# Shaping a nanobody against bacterial thioredoxin

An exposed tryptophan, just ahead of the catalytic cysteine pair, is the landmark of the site considered here on bacterial thioredoxin. Everything said below about structures and binding comes from computed predictions, not from measurement.

The target sequence is: MSEIQLTDQNFQAEVLDEKTKPVLVDFWAAWCGPCQVQGPIIEQVAKEIGVKAKVGKLDVDANPQTAMAHGVMSIPTLVIYKNGKPVWRVSGLQQKEAILKELEANLN

The starting nanobody is: EVQLVESGGGVVQPGGSLRLSCAASGFTSSAPAMYWYRQAAGIERELIASISIRGSTGYVDSVKGRFTISRDNSENTMYLQMNSLRAEDTGLYYCARPNLDYPWYGPENSYWGQGTLVTVSS

Folding the sequences together gives this model.
């Protein structure tokens, strides 16, 4: 499944209003070196989880309102949303296996 | 040596305006993002505004519509225009920029100024 390009305009519909499956969000910026390492890992997660979860990315430079509203003060930051609420949040580079484990725990 | 220096703080009446400046020196490249934080007495330092190198801005709800962050074309100076000031805006105002030598970026891995005091008093 391809990653969703999340924006200040679509975050509500794509993430908060998604009630049937979890949504993983990668908060990143182009100038962030560690975020560039995280990106390919998120792409692999999206391929492996398939249709069981949504995976999206939000550029905090282009979409600062959502980043600030969700308290993102560090990047990279990953958040898993379930039923419109954050259920897992971590800052810093994460490996594919750790991300998949948390998504799998939230698939029901 | 790298340095951020805030200026423009002072004493102002409620409803008044102030313009803060943050001058950067010693850095070899423009900041990809810059931030204003404030710290009221007894409270943790809080992020209030952000601006990217491309000019995209973000604000917390408590200042949105009253404060405007900007940066000049040289990107060596950032500003905060503060209008309709309130008593709860009193505090030390800090500018910050990320330190790109770290494997992740956040307030503990940033360069900081020493702060400029804003007092809003009747």
């Amino acid at each position: 499944m391809s990653e969703i390009q999340l924006t200040d305009q679509n975050f509500q519909a794509e993430v908060l209003d998604e009630k049937t499956k979890p949504v993983l969000v990668d908060f990143w910026a182009a100038w962030c070196g560690p975020c560039q390492v995280q990106g390919p890992i998120i792409e692999q997660v999206a391929k492996e989880i398939g249709v069981k979860a949504k995976v999206g990315k939000l550029d905090v430079d282009a979409n600062p309102q959502t980043a600030m509203a969700h308290g993102v003060m560090s990047i990279p930051t990953l958040v898993i949303y379930k039923n419109g609420k954050p259920v897992w949040r971590v800052s810093g580079l994460q490996q594919k296996e750790a991300i998949l484990k948390e998504l799998e725990a939230n698939l029901n | 040596e790298v340095q951020l220096v805030e200026s423009g703080g002072g004493v102002v009446q409620p409803g008044g305006s102030l313009r803060l400046s943050c001058a950067a020196s010693g850095f070899t490249s423009s900041a990809p993002a810059m931030y204003w934080y404030r710290q009221a007495a007894g409270i943790e330092r809080e992020l209030i505004a952000s601006i990217s190198i491309r000019g995209s801005t973000g604000y917390v709800d408590s200042v949105k519509g009253r404060f405007t962050i900007s940066r000049d074309n040289s990107e060596n100076t950032m500003y905060l225009q503060m209008n309709s000031l309130r008593a709860e805006d009193t505090g030390l105002y800090y500018c910050a920029r990320p330190n790109l030598d770290y494997p992740w970026y956040g307030p503990e891995n940033s360069y900081w100024g020493q702060g400029t005091l804003v007092t809003v008093s009747s």

Residues are numbered sequentially along each chain, not by an antibody scheme. The site comprises the target's Trp31 to Pro34, a stretch from Asp59 into the helix bearing Pro64, Gln65 and Met68, and the loop from Met73 to Pro76, with Ser91 and Gly92 nearby. Each design is made from, and compared with, the reference, meaning the best design so far. Its changes are carried forward only if it improves on that reference.

## The binding loops around the target's tryptophan and helix

Changing the binder's Thr57 to Pro, in CDR2, leaves predicted binding about the same. The backbone of Thr57 forms a hydrogen bond with the target's Gln65. Proline restricts the backbone and lacks an amide hydrogen, but the new complex is too uncertain to show what becomes of that bond. Threonine stays.

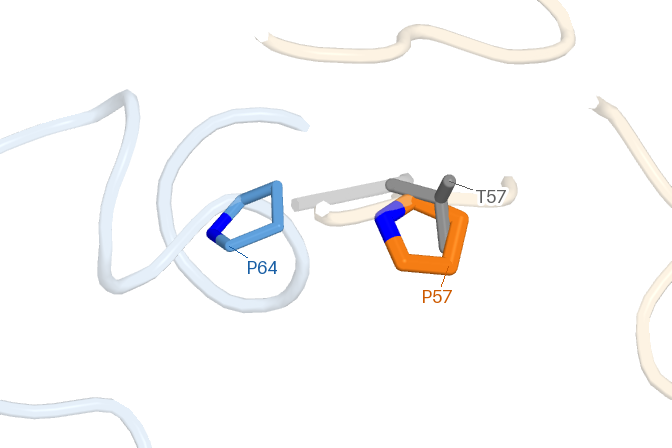
Thr57 to Pro beside the target's Pro64, with the old side chain in gray, the new one in orange and target residues in blue. Only one of the repeated predictions is pictured each time, with dashes for its possible hydrogen bonds; the text counts only contacts that most of the models share.

Trp104 to Gly together with Glu108 to Asp, both in CDR3, gives a poorer predicted binder. In the reference, Trp104 rests against the target's Ser74 and Gly92, while Glu108 has no lasting contact. The new design cannot be placed reliably. Losing the large ring and loosening the loop is a plausible cause, but the two changes cannot be separated.

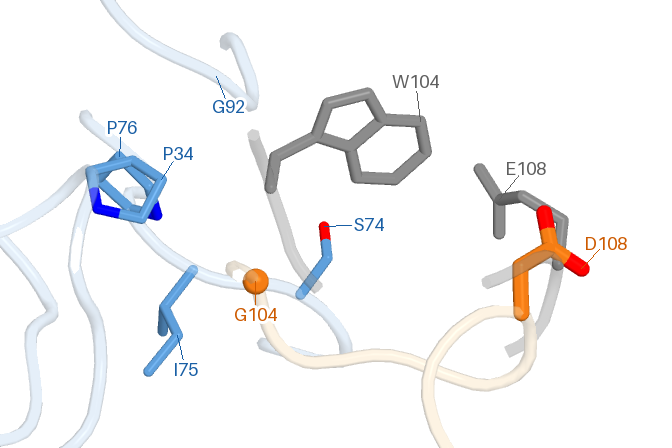
Trp104 to Gly and Glu108 to Asp, with the target's Pro34, Ser74, Ile75, Pro76 and Gly92.

With Pro32 to Phe, in CDR1, predicted binding is weaker. The binder's proline lies against the target's Trp31, a favorable pairing of a small, rigid ring with an aromatic one. No dependable structure emerges with phenylalanine, which may fail to reproduce either that fit or the loop's shape.

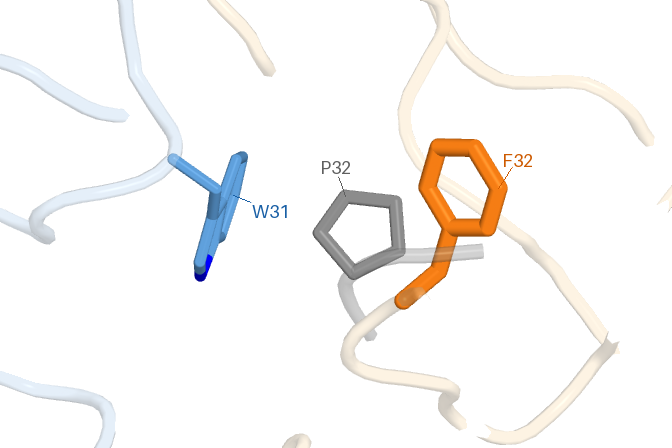
Pro32 to Phe beside the target's Trp31.

Gly58 to Ala, in CDR2, makes a better predicted binder, which becomes the reference. Glycine only grazes the target's Pro64, Gln65 and Met68, whereas alanine sits against them, suggesting that its methyl group fills a small gap beside the helix. The binder's framework Val60 also gains contact with the target's Met68, although its Ser52 eases away from the target's Asp61.

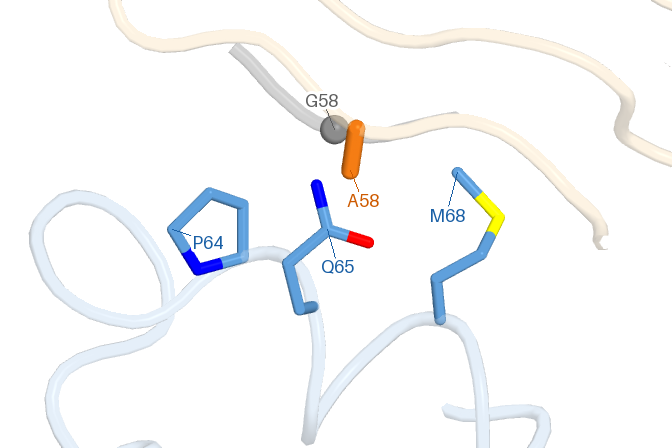
Gly58 to Ala, with the target's Pro64, Gln65 and Met68.

Combining Pro32 to Leu in CDR1 with Pro103 to Phe in CDR3 makes predicted binding much weaker. Before the changes, Pro32 leans on the target's Trp31 and Pro103 skims its Pro34. Afterwards the binder's placement is uncertain. Removing a proline could relax either loop, so neither change can be blamed alone.

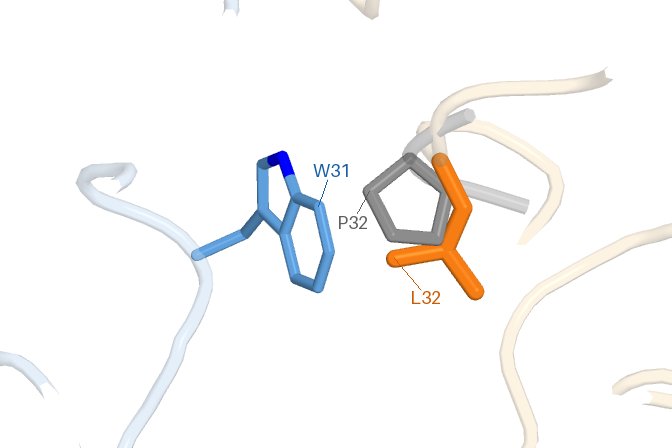
Pro32 to Leu beside the target's Trp31.

## CDR2, CDR1 and the surface around the target's Asp61

Changing Ser52 to Met, in CDR2, strengthens predicted binding and is carried forward. Serine scarcely reaches the target's Asp61, while the longer, flexible methionine lies against it, probably covering more surface. Elsewhere, the binder's Ala33 now meets the target's Trp31, and its Tyr105 forms a hydrogen bond to the backbone of the target's Gly33. Part of the gain may therefore come from better seating of the other loops.

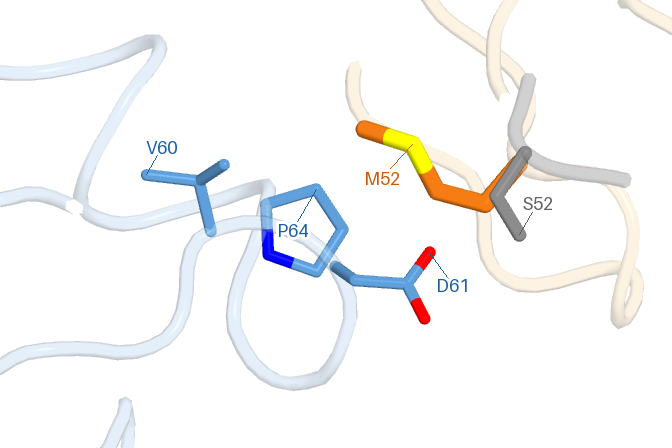
Ser52 to Met, with the target's Val60, Asp61 and Pro64.

The design with Tyr35 to Ser, in CDR1, is a comparable predicted binder, and the reference stands. Tyrosine only brushes the target's Trp31 and serine makes no consistent contact, so the ring seems to contribute little directly.

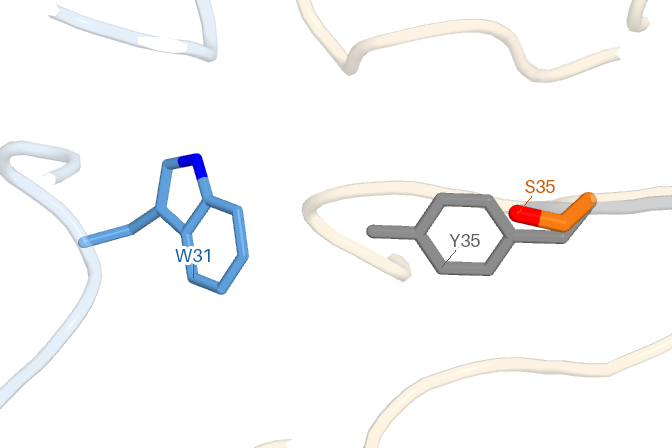
Tyr35 to Ser near the target's Trp31.

With Ser56 to His, in CDR2, predicted binding is stronger, and this design becomes the reference. Serine touches the target's Pro64 and forms a hydrogen bond to the backbone of its Asp61. Histidine gives up that bond and spreads across the target's Ala62 and Pro64. A flat ring apparently suits these small nonpolar residues better than a short hydroxyl side chain does.

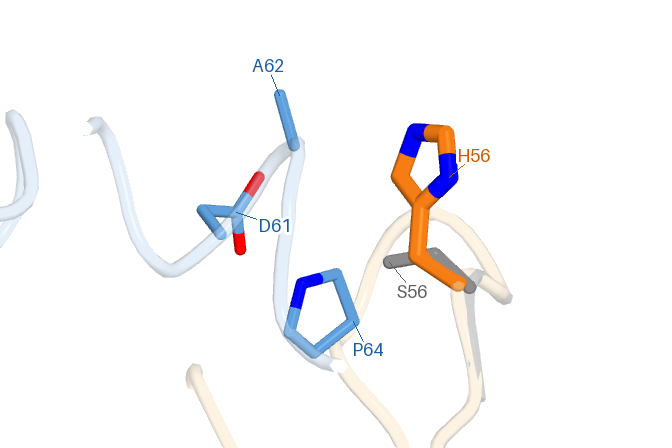
Ser56 to His, with the target's Asp61, Ala62 and Pro64.

Ala33 to Met in CDR1, paired with Ala58 to Leu in CDR2, yields a much poorer predicted binder. In the reference, Ala33 fits against the target's Trp31, and Ala58 against its Pro64, Gln65 and Met68. The new complex has no trustworthy arrangement. Crowding at either position is a reasonable inference, since a methyl group already reaches the target at both.

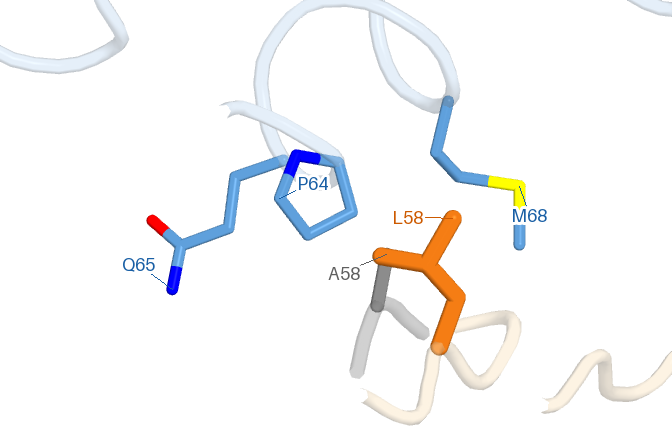
Ala58 to Leu, with the target's Pro64, Gln65 and Met68.

Thr57 to Arg, in CDR2, makes little difference to predicted binding, and the reference is unchanged. By this stage the threonine is only in glancing contact with the target's Pro64 and Gln65. Arginine does no more, finding no partner on the target for its charge.

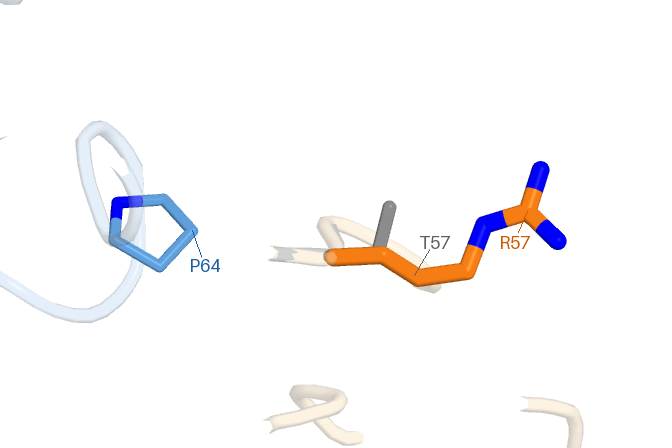
Thr57 to Arg beside the target's Pro64.

## CDR3, CDR1 and the active-site edge

When Tyr35 to Phe in CDR1 accompanies Gly106 to Ser in CDR3, predicted binding is much weaker. Position 35 loses its faint contact with the target's Trp31, and position 106 remains at the fringe of the target's Met73 and Ser74. The larger effect falls on the binder's Tyr105, which loses its contacts with the target's Trp31 and Cys32 and its hydrogen bond to Gly33. Glycine may permit a backbone shape that positions this neighboring tyrosine. The earlier tolerance of serine at position 35 fits that reading without proving it.

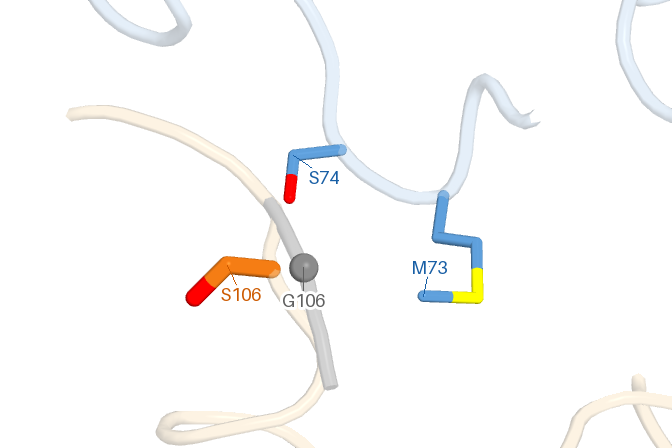
Gly106 to Ser, with the target's Met73 and Ser74.

Pro32 to Glu, in CDR1, produces a much poorer predicted binder. The contact with the target's Trp31 disappears, and glutamate finds no stable replacement. A flexible, charged side chain seems a poor substitute for proline against an aromatic ring. The binder's Met52 gains contact with the target's Pro64, and the backbone of its Ile53 forms a hydrogen bond with the target's Asp61, but these do not compensate.

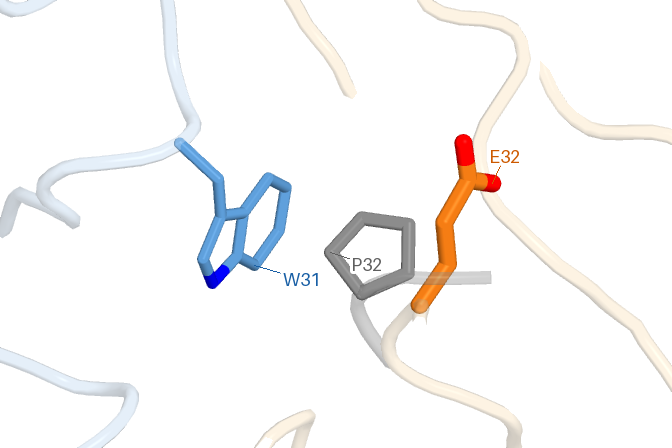
Pro32 to Glu beside the target's Trp31.

Thr57 to Arg in CDR2, combined with Trp104 to Leu in CDR3, gives stronger predicted binding, and both changes enter the reference. Position 57 still only skirts the target's Pro64 and Gln65. Trp104 by now hovers loosely over the target's Pro34, Ser74, Ile75, Pro76 and Gly92, whereas leucine settles onto Ser74, Ile75 and Ser91. The binder's Met52 also reaches the target's Pro64, while its Pro98 leaves the target's Trp31. Since Arg57 alone makes no clear difference, the closer fit of the smaller, branched leucine is the likely cause, though a joint effect remains possible.

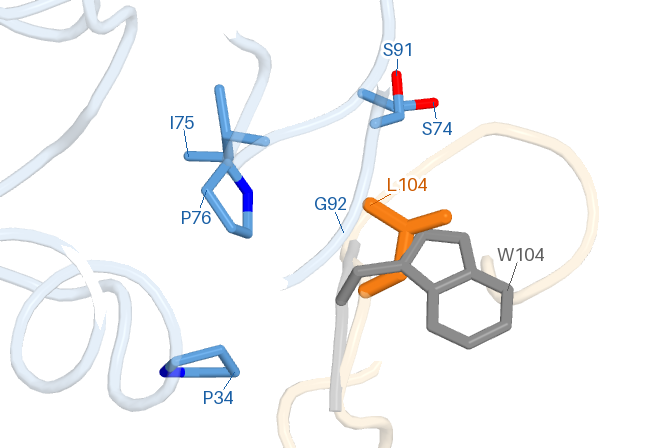
Trp104 to Leu, with the target's Pro34, Ser74, Ile75, Pro76, Ser91 and Gly92.

Changing Pro32 to Arg, in CDR1, weakens predicted binding. Like glutamate, arginine fails to keep the contact with the target's Trp31. The binder's Ile53 and Pro98 move against that tryptophan, and the Ile53 backbone forms a hydrogen bond with the target's Asp61, without making up the loss. Aromatic, acidic and basic replacements all fare worse, which points to proline's compact shape and rigidity as the useful properties.

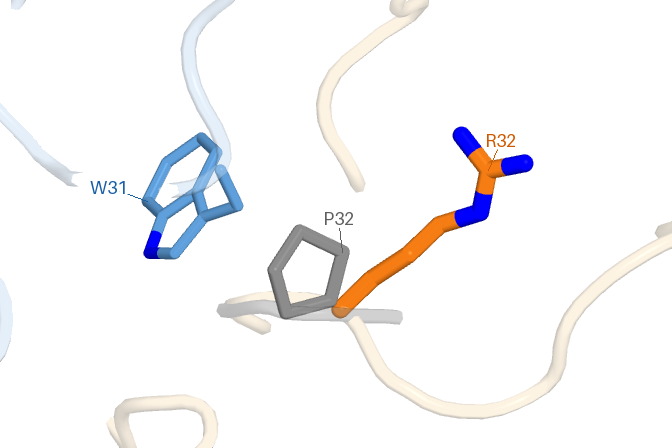
Pro32 to Arg beside the target's Trp31.

The design with Tyr105 to Trp, in CDR3, is a far poorer predicted binder. Tryptophan retains the contacts with the target's Trp31, Cys32 and Pro34, as well as the backbone-to-backbone hydrogen bond with its Ile75. However, the bond to the target's Gly33 backbone is gone, and neither position 105 nor the binder's Leu104 now nestles against Ile75. A new contact between the binder's Tyr37 and the target's Met73 does not offset this. The site appears matched to tyrosine's size and hydroxyl group.

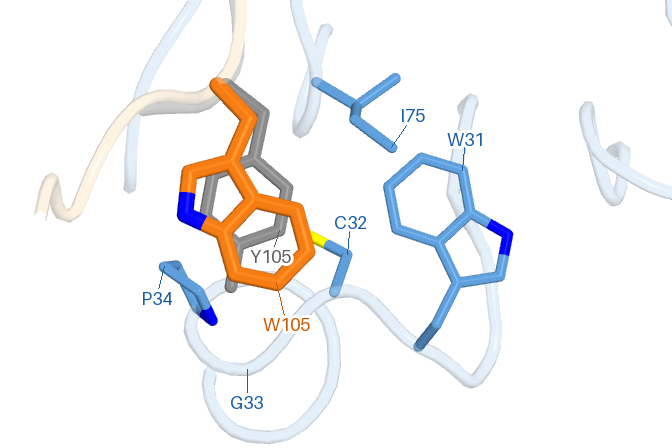
Tyr105 to Trp, with the target's Trp31, Cys32, Gly33, Pro34 and Ile75.

## CDR2 and the target's aspartates

With Met52 to Arg, in CDR2, predicted binding is much weaker. Methionine lies along the target's Asp61 and Pro64, while arginine forms salt bridges with its Asp59 and Asp61, and the binder shifts. The binder's Tyr35 now touches and hydrogen-bonds to Asp61, but its framework Leu47 leaves the target's Met68 and Met73 for Pro64, and its His56 loses Pro64. The charge pairing seems to cost more in displaced nonpolar contacts than it returns.

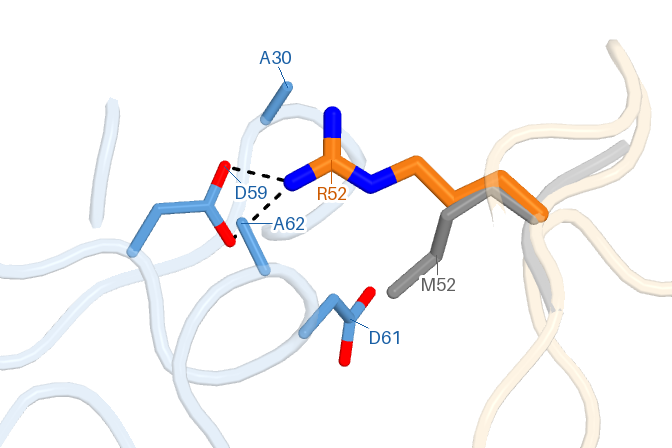
Met52 to Arg, with the old binder laid onto the new pose beside the target's Ala30, Asp59, Asp61 and Ala62.

Arg54 to His, also in CDR2, gives a much poorer predicted binder. Arginine's salt bridge with the target's Asp61 is reduced to a hydrogen bond. Histidine is shorter and mostly uncharged at neutral pH, so the loss of charge pairing is the likely explanation.

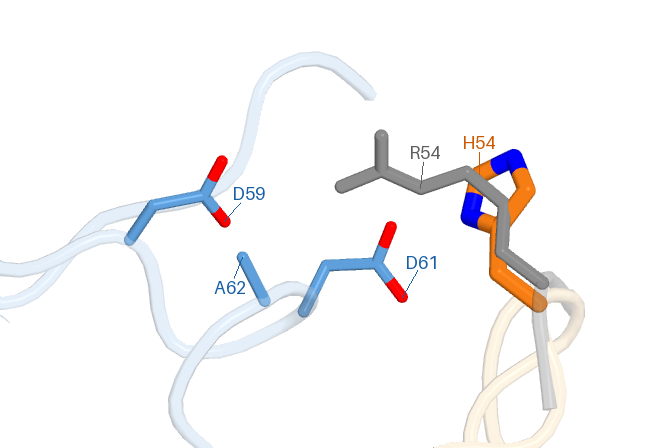
Arg54 to His, with the target's Asp59, Asp61 and Ala62.

## The interface as a whole

The best design carries Ser52 to Met, Ser56 to His, Thr57 to Arg, Gly58 to Ala and Trp104 to Leu. It is a far better predicted binder than the starting nanobody, and its interface is modelled with confidence.

Its sequence is: EVQLVESGGGVVQPGGSLRLSCAASGFTSSAPAMYWYRQAAGIERELIASIMIRGHRAYVDSVKGRFTISRDNSENTMYLQMNSLRAEDTGLYYCARPNLDYPLYGPENSYWGQGTLVTVSS

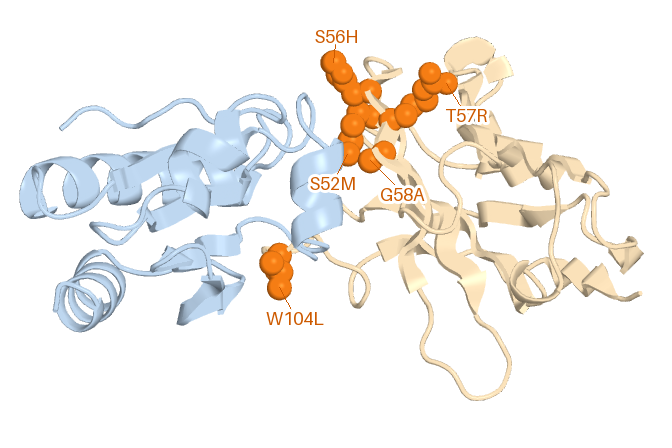
The whole final complex, with the target in pale blue, the binder in pale orange and the side chains that differ from the start as orange spheres.

Around the target's Trp31, the predictions favor a binder with proline at 32, accompanied here by a small alanine at 33, and tyrosine at 105 to bond with the target's backbone at Gly33 and Ile75. At binder position 104 they favor a medium-sized hydrophobic side chain such as leucine, lying against the target's Ser74, Ile75 and Ser91.

Along the target's Asp61 and the adjoining helix, they favor a positively charged arginine at binder position 54, with close-fitting neighbors: flexible methionine at 52, a histidine ring at 56 and alanine at 58. The binder's Leu47, Val60 and Pro107 cover the target's Met68 and Met73, and its Tyr59 backbone bonds to the target's Gln65, though none of these is varied. Binder positions 35 and 57 tolerate the single changes tried.

The predictions argue against replacing the binder's Pro32 or Arg54, enlarging Tyr105, or placing arginine at 52, where new salt bridges come with a shifted binder. Less certainly, because the evidence comes from paired changes, they also discourage added bulk at 33 and 58, glycine at 104, and replacement of Pro103 or Gly106.